Designing a minibinder against a bacterial polymerase beta nucleotidyltransferase domain-containing protein

Here is the target sequence: MKSGLSKKTLEKINTVFQQHPEIKTVRLFGSRAIGNYRKNSDIDLALTGKLNDQLLNRIYHELDELPLPYLFDVKIYSQISHAGLKKHIKFFGKEIYSKKQSKERRRLAKSLNPIKKRN

And here is our starting binder, 90 residues long: HLTLFERIFSQKGRYNPKYGTTSYPAVEVGGFLVKVRLHISKGKIKKVVAGIWDEETDDVIEVEETSNNITEDDIKSVMEEAQEVIDELQ

Modelled complex:
Amino acid sequence: MKSGLSKKTLEKINTVFQQHPEIKTVRLFGSRAIGNYRKNSDIDLALTGKLNDQLLNRIYHELDELPLPYLFDVKIYSQISHAGLKKHIKFFGKEIYSKKQSKERRRLAKSLNPIKKRN
Amino acid sequence: HLTLFERIFSQKGRYNPKYGTTSYPAVEVGGFLVKVRLHISKGKIKKVVAGIWDEETDDVIEVEETSNNITEDDIKSVMEEAQEVIDELQ
Repeated sequence: MKSGLSKKTLEKINTVFQQHPEIKTVRLFGSRAIGNYRKNSDIDLALTGKLNDQLLNRIYHELDELPLPYLFDVKIYSQISHAGLKKHIKFFGKEIYSKKQSKERRRLAKSLNPIKKRN
Repeated sequence: HLTLFERIFSQKGRYNPKYGTTSYPAVEVGGFLVKVRLHISKGKIKKVVAGIWDEETDDVIEVEETSNNITEDDIKSVMEEAQEVIDELQ
């Protein structure tokens, strides 16, 4: 994927989604979906599922705590009122997570490498 | 020539009032990205975290300080320590 995000990085991000059964899909959009990103560009995510603002803010918080150098922008797709943005996500968005596909991979995710810390 | 402190804190932080966190866009230092987060509770900064992310390995080292009242000088000290870690890795 030409998002500038490594496979290892996407795996870390997906661990957050796997903990929230209310999430059906996650689509990457914005500069990383188009391919015109900078190294430190935001990770822009549009989520589908049984979601509300409280759950979205918790998902954002959990993503922000990941050991990654990125800021995240998360949106509930069905709540997007701006037609241009909604079309952008639909046509240029890249699916990075699907609840159905990820169930078989949860057993593998239990062996995820621990985050290294140094104080 | 700007210090890591100046580069990070000249940027607009992203504050989340529900969790009391402010996160700053990462800056590039050599082959590393540095992302800084502040944890705020009861109007005081309680924790500063600098994550030093190695672009080649996807490994991270965190340099942090926790207290009842993190001061600007404390934050500068954490930024200087983060820079020292980067210098040692290069």

Every structure here is a model, and every verdict on binding is computed from it rather than measured.

1. Our first candidate is D58A. What it does, basically, is leave predicted binding as it was. The binder's aspartate, on strand 6, hydrogen-bonds to target S6, while alanine rests against target K8 instead. That hydrogen bond seems dispensable, and the starting binder remains our working design.

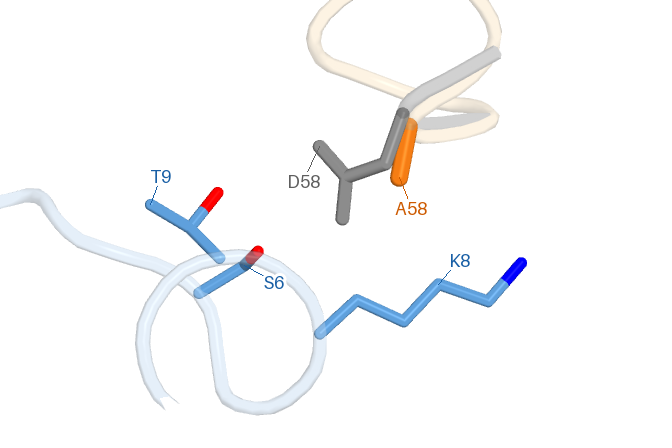
D58A beside target S6, K8 and T9, with the old side chain gray, the new one orange and target residues blue. Dashes in these pictures mark polar contacts in a single prediction; the text counts only contacts that most of the models share.

2. With R14V/Y24G/K35I, predicted affinity falls sharply. In the working design, R14 leans on target Y60 and hydrogen-bonds to the F72 backbone, while Y24 just grazes target L71. Binder K35 forms a salt bridge with target D64 and hydrogen-bonds to the D64 and Y70 backbones. Valine and isoleucine side chains cannot make such bonds, but this candidate has no reliable placement, so we cannot see what replaces them.

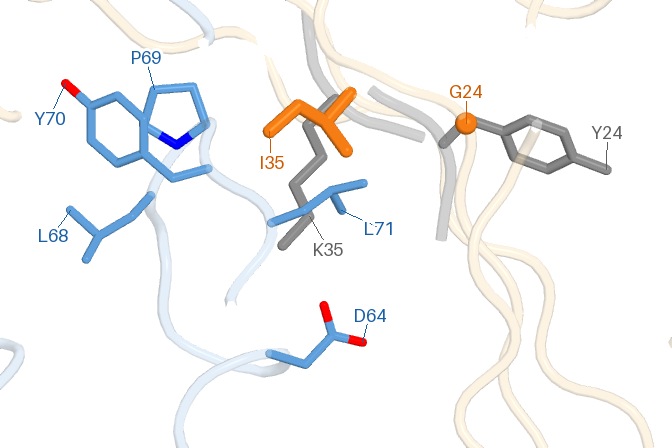
K35I and Y24G, overlaid on the earlier pose, near target D64, P69, Y70 and L71.

3. Next comes E28G/L33Q/E55Y, predicted to be a worse binder. Binder E28, on strand 3, and E55, in a loop, each form a salt bridge with target K39. Glycine loses touch, and tyrosine lies against the lysine without balancing its charge. Q33 still meets target P69, as leucine does, so the lost charge pairing is a plausible cause.

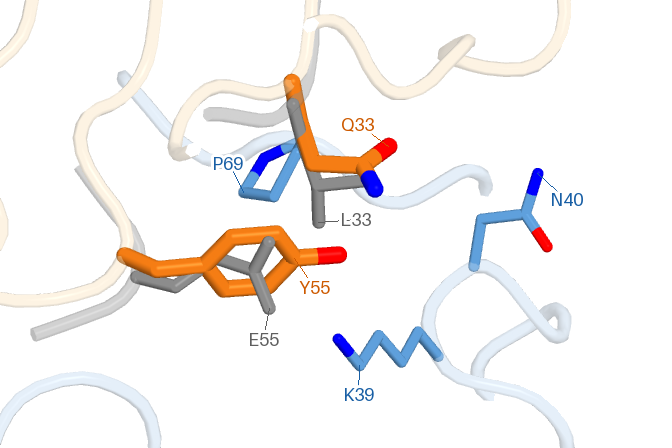
L33Q and E55Y with target K39, N40 and P69.

4. Introduced into the binder, R14Q/K35V/E62D gives a predicted affinity that is badly compromised. Q14 hydrogen-bonds to target Y60 but lets go of the F72 backbone. V35 keeps only its packing against target P69, and position 62 makes no lasting contact either way. The missing polar bonds probably matter, though we cannot divide the blame.

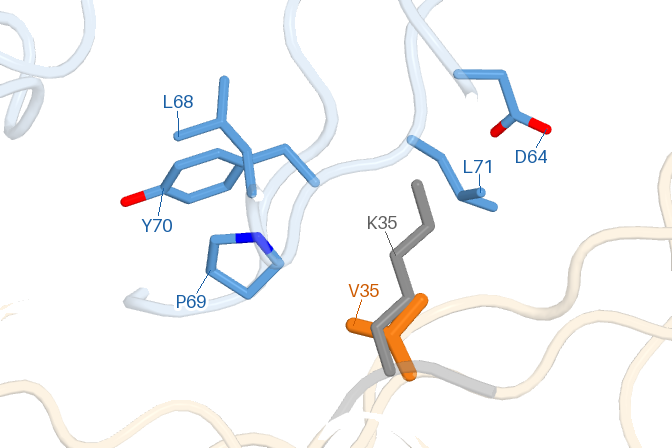
K35V with target D64 and L68 through L71.

5. E88Q is predicted to be a neutral change for binding. This position, on the binder's second helix, has no stable contact with the target as either residue, so its charge seems unimportant. We keep the working design.

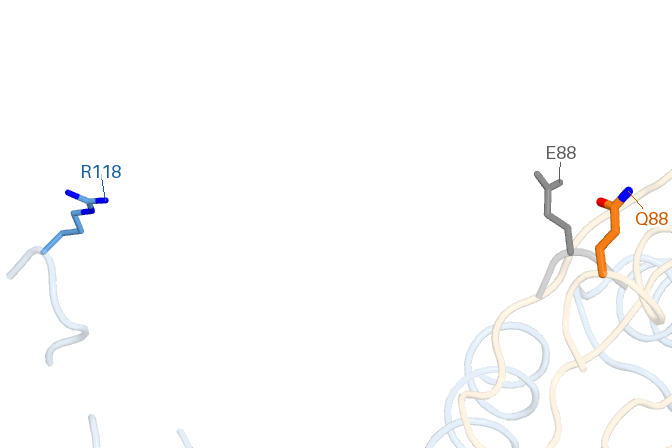
E88Q with target R118.

6. Engineered into the working design, L33I/K35M/D59H greatly loosens predicted binding, and no dependable pose emerges. L33 and K35 normally sit on strand 4 against target P69, while D59 has no regular partner. Methionine has roughly lysine's reach but lacks the charged tip that engages target D64, which may be the trouble.

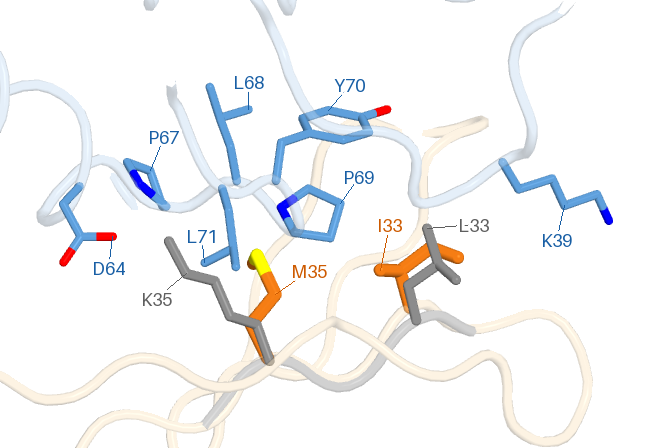
K35M and L33I, overlaid on the earlier pose, near target K39, D64 and P67 through L71.

7. What T57S does, basically, is leave modelled binding unchanged. Threonine and serine both only brush target K8 from a binder loop, so the methyl group appears to contribute little. We stay with threonine.

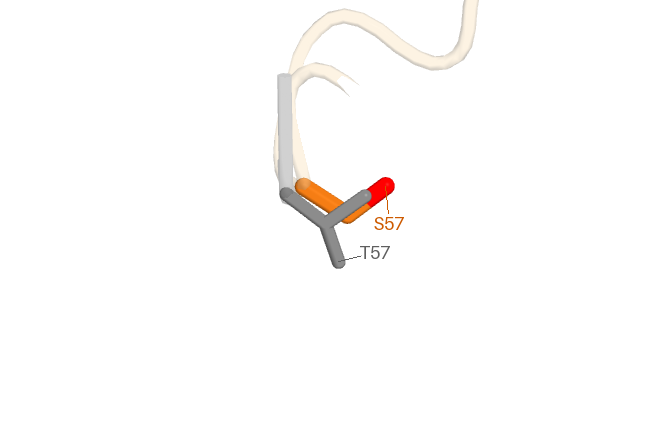
T57S, with no target residue near enough to draw.

8. With R14M/S23E/E62D, computed affinity drops steeply, and the binder finds no convincing placement. Methionine cannot reproduce R14's side-chain hydrogen bond to the target backbone. On strand 2, S23 hydrogen-bonds to target D64, so a glutamate there would plausibly be repelled. Position 62, which has no steady partner, is a less likely culprit.

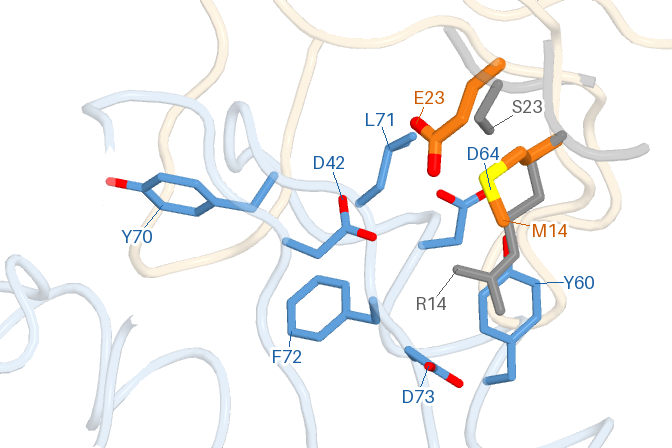
R14M and S23E, overlaid on the earlier pose, near target D42, Y60, D64 and Y70 through D73.

9. Now take S23H/K35M/E55M, probably a much worse binder by our predictions. H23 reaches the target's D64 backbone and L71, M35 lies along target P69, Y70 and L71, and M55 still touches target K39. So there is plenty of packing, but the salt bridges from positions 35 and 55 are gone. Apparently, packing does not make up for them.

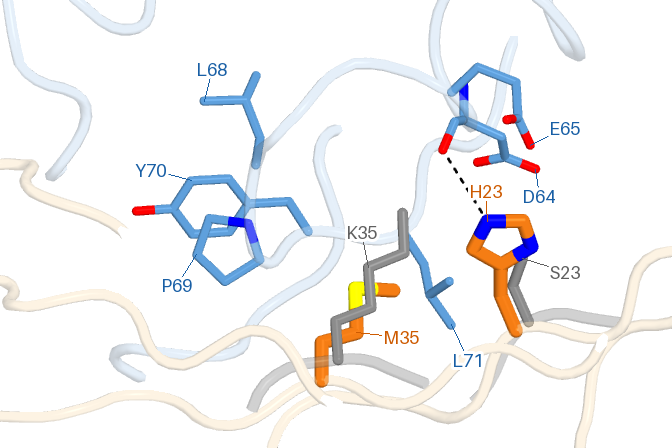
K35M and S23H with target D64, E65 and L68 through L71.

10. Introduced alone, H39Y gives a predicted affinity that is improved. The binder's histidine, on strand 4, makes no lasting contact, whereas tyrosine hydrogen-bonds to target E65, presumably thanks to its longer reach. Binder R37 also settles against target D64. This becomes our working design.

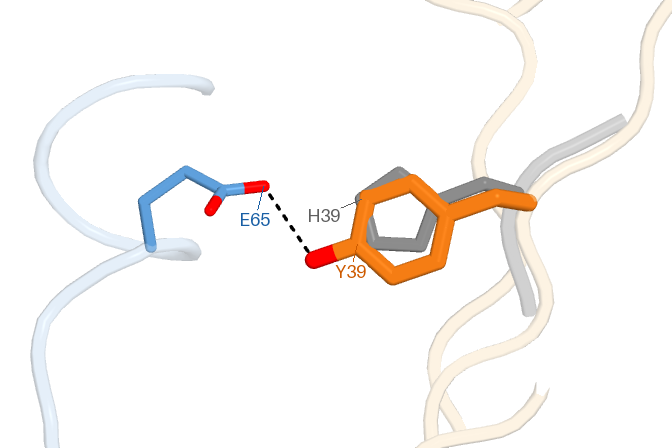
H39Y with target E65.

11. Added to that design, K18E/T21K/W53F is a predicted improvement for binding. In a binder loop, E18 hydrogen-bonds to target N57, which lysine only skims. On strand 2, K21 replaces a threonine that hardly reaches the target, forming salt bridges with target D64 and E65 and a hydrogen bond to H61. On strand 5, F53 covers target L68 as well as the P69 that tryptophan touches. Lysine suits that acidic patch, but no change is tested alone, and we carry all three forward.

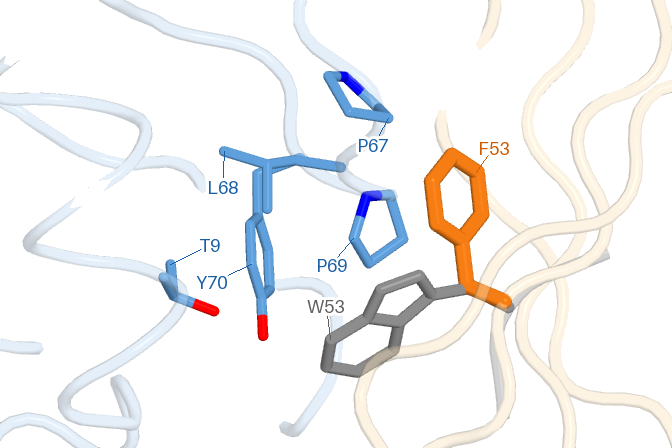
W53F with target T9 and P67 through Y70.

12. Engineered into this new working design, N16D/K21G/A26E severely loosens predicted binding, leaving no trustworthy pose. Glycine removes the lysine that serves target D64 and E65. Aspartate alters N16's hydrogen-bonding group opposite target N57. And glutamate may crowd the loop where A26 nestles against target P69 and bonds through its backbone to N40. Any of these could contribute.

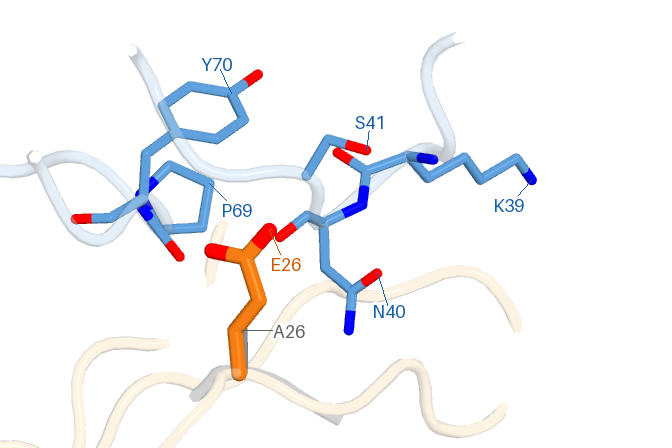
A26E, overlaid on the earlier pose, near target K39, N40, S41, P69 and Y70.

13. What E65Y does, basically, is preserve predicted binding. This is the binder's own E65, on strand 6, and neither side chain there holds on to the target. The working design stands.

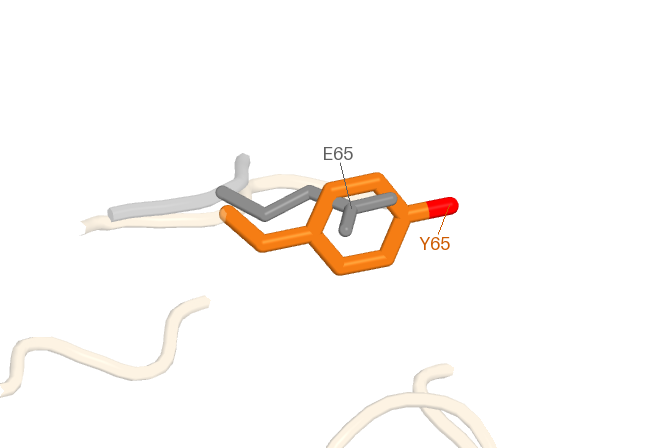
Binder E65Y, with no target residue close enough to show.

14. With Y19R/Y24W/F53T, expected affinity falls a long way. Binder Y19 lies in a loop against target R58 and H61. Arginine keeps the H61 contact but brings a positive charge close to R58. The smaller T53 holds target P69 and loses L68, while W24, like tyrosine, scarcely meets L71. Repulsion and thinner packing may both play a part.

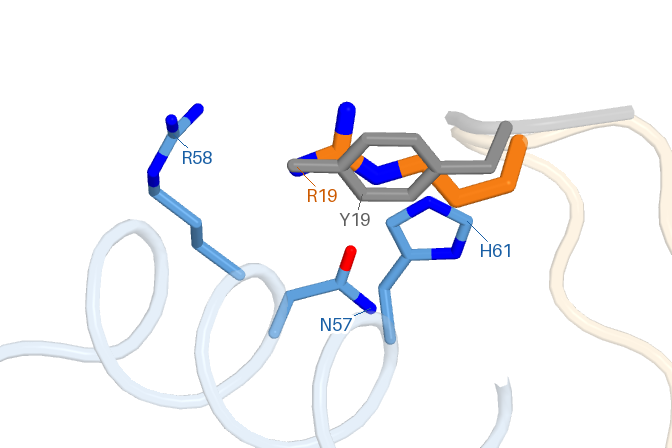
Y19R with target N57, R58 and H61.

15. Then we have Y19D on its own, predicted to be a far worse binder. Aspartate hydrogen-bonds to target H61, but gives up the packing on R58 and sits near the like charge of target E65. Binder N16 and E18 also lose their hydrogen bonds to target N57, and K21 loses its bond to H61. With either charge faring badly here, I infer that the broad, neutral ring matters.

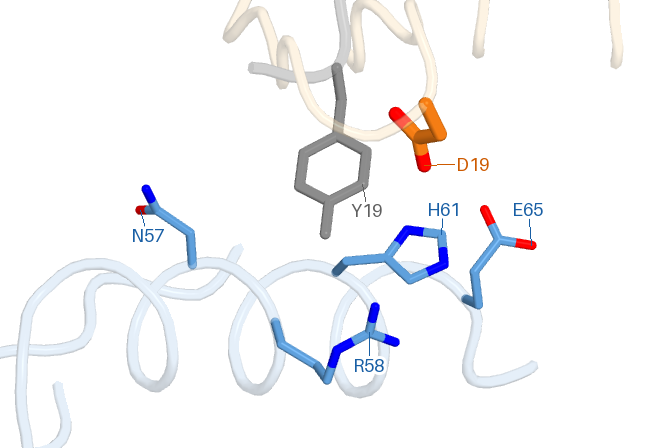
Y19D with target N57, R58, H61 and E65.

16. Introduced together, Y19L/E28M/L33Y gives a computed affinity that is heavily compromised. L19 touches target N57, Y60 and H61, but no longer R58. M28 abandons the salt bridge to target K39, although Y33 spreads across K39, N40 and P69. This fits a preference for a ring at position 19, but the other changes could also be responsible.

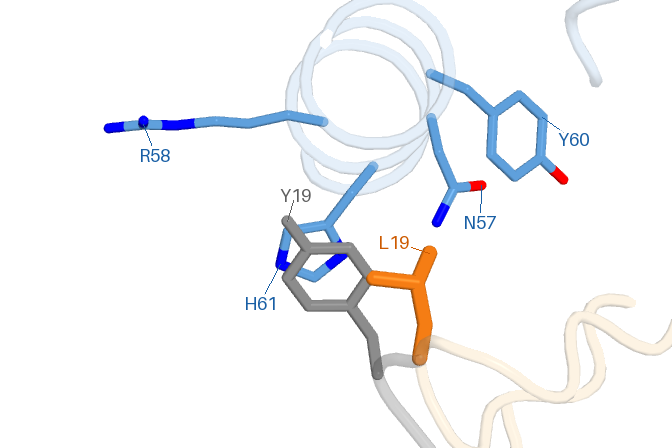
Y19L with target N57, R58, Y60 and H61.

17. In the working design, Y24E/L33M/E55Y is a predicted setback for binding. E24 stays at the fringe of target L71, and M33 adds target N40 to the P69 contact. Y55 again trades the salt bridge with target K39 for packing alone, a likely cost. Binder D58 and V60 also lose contact with target K12 and P67, respectively.

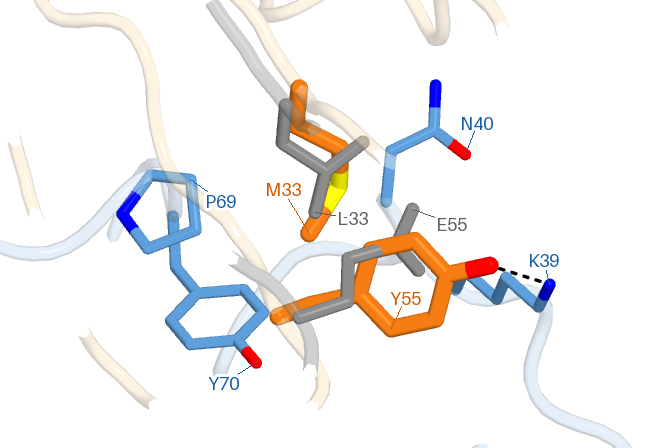
L33M and E55Y with target K39, N40, P69 and Y70.

So the best design overall is candidate 11, carrying K18E/T21K/H39Y/W53F. It has a confidently modelled interface and is predicted to bind far better than the starting binder.

Here is its sequence: HLTLFERIFSQKGRYNPEYGKTSYPAVEVGGFLVKVRLYISKGKIKKVVAGIFDEETDDVIEVEETSNNITEDDIKSVMEEAQEVIDELQ

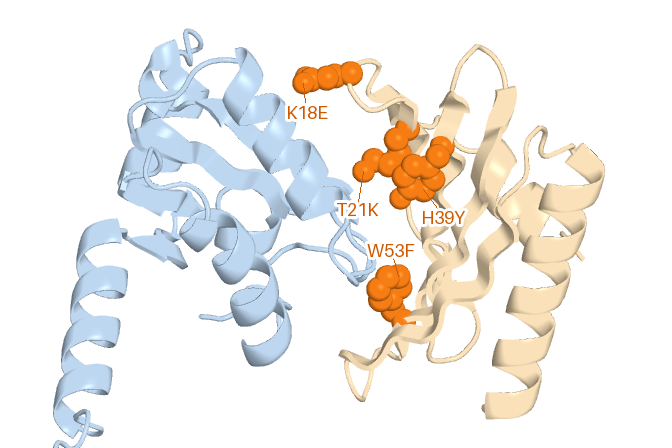
The whole final complex, with the target pale blue, the binder pale orange and side chains that differ from the start as orange spheres.

What, then, does this target want? The predictions favor positive charges and hydrogen-bond donors facing its D64 and E65, supplied by binder K21, S23, K35 and Y39. They favor acids at binder positions 28 and 55 for target K39, and tyrosine at 19 against target R58 and H61, with polar N16 and E18 reaching target N57.

They also favor nonpolar cover for the target's P67 to L71 stretch, from binder P25, A26, L33, F53 and V60. Binder R14 looks worth keeping, and in the final model it pairs with target D42 and rests on L71. The support is firmest for Y19 and Y39, which are tested singly, while most other preferences are inferred from combined changes.

The predictions argue against trading salt bridges for packing alone, placing like charges together, or removing the ring at 19. Every candidate that replaces R14 or K35 fares far worse, though always alongside other changes. The single changes at binder positions 57, 58, 65 and 88 make little difference to predicted binding.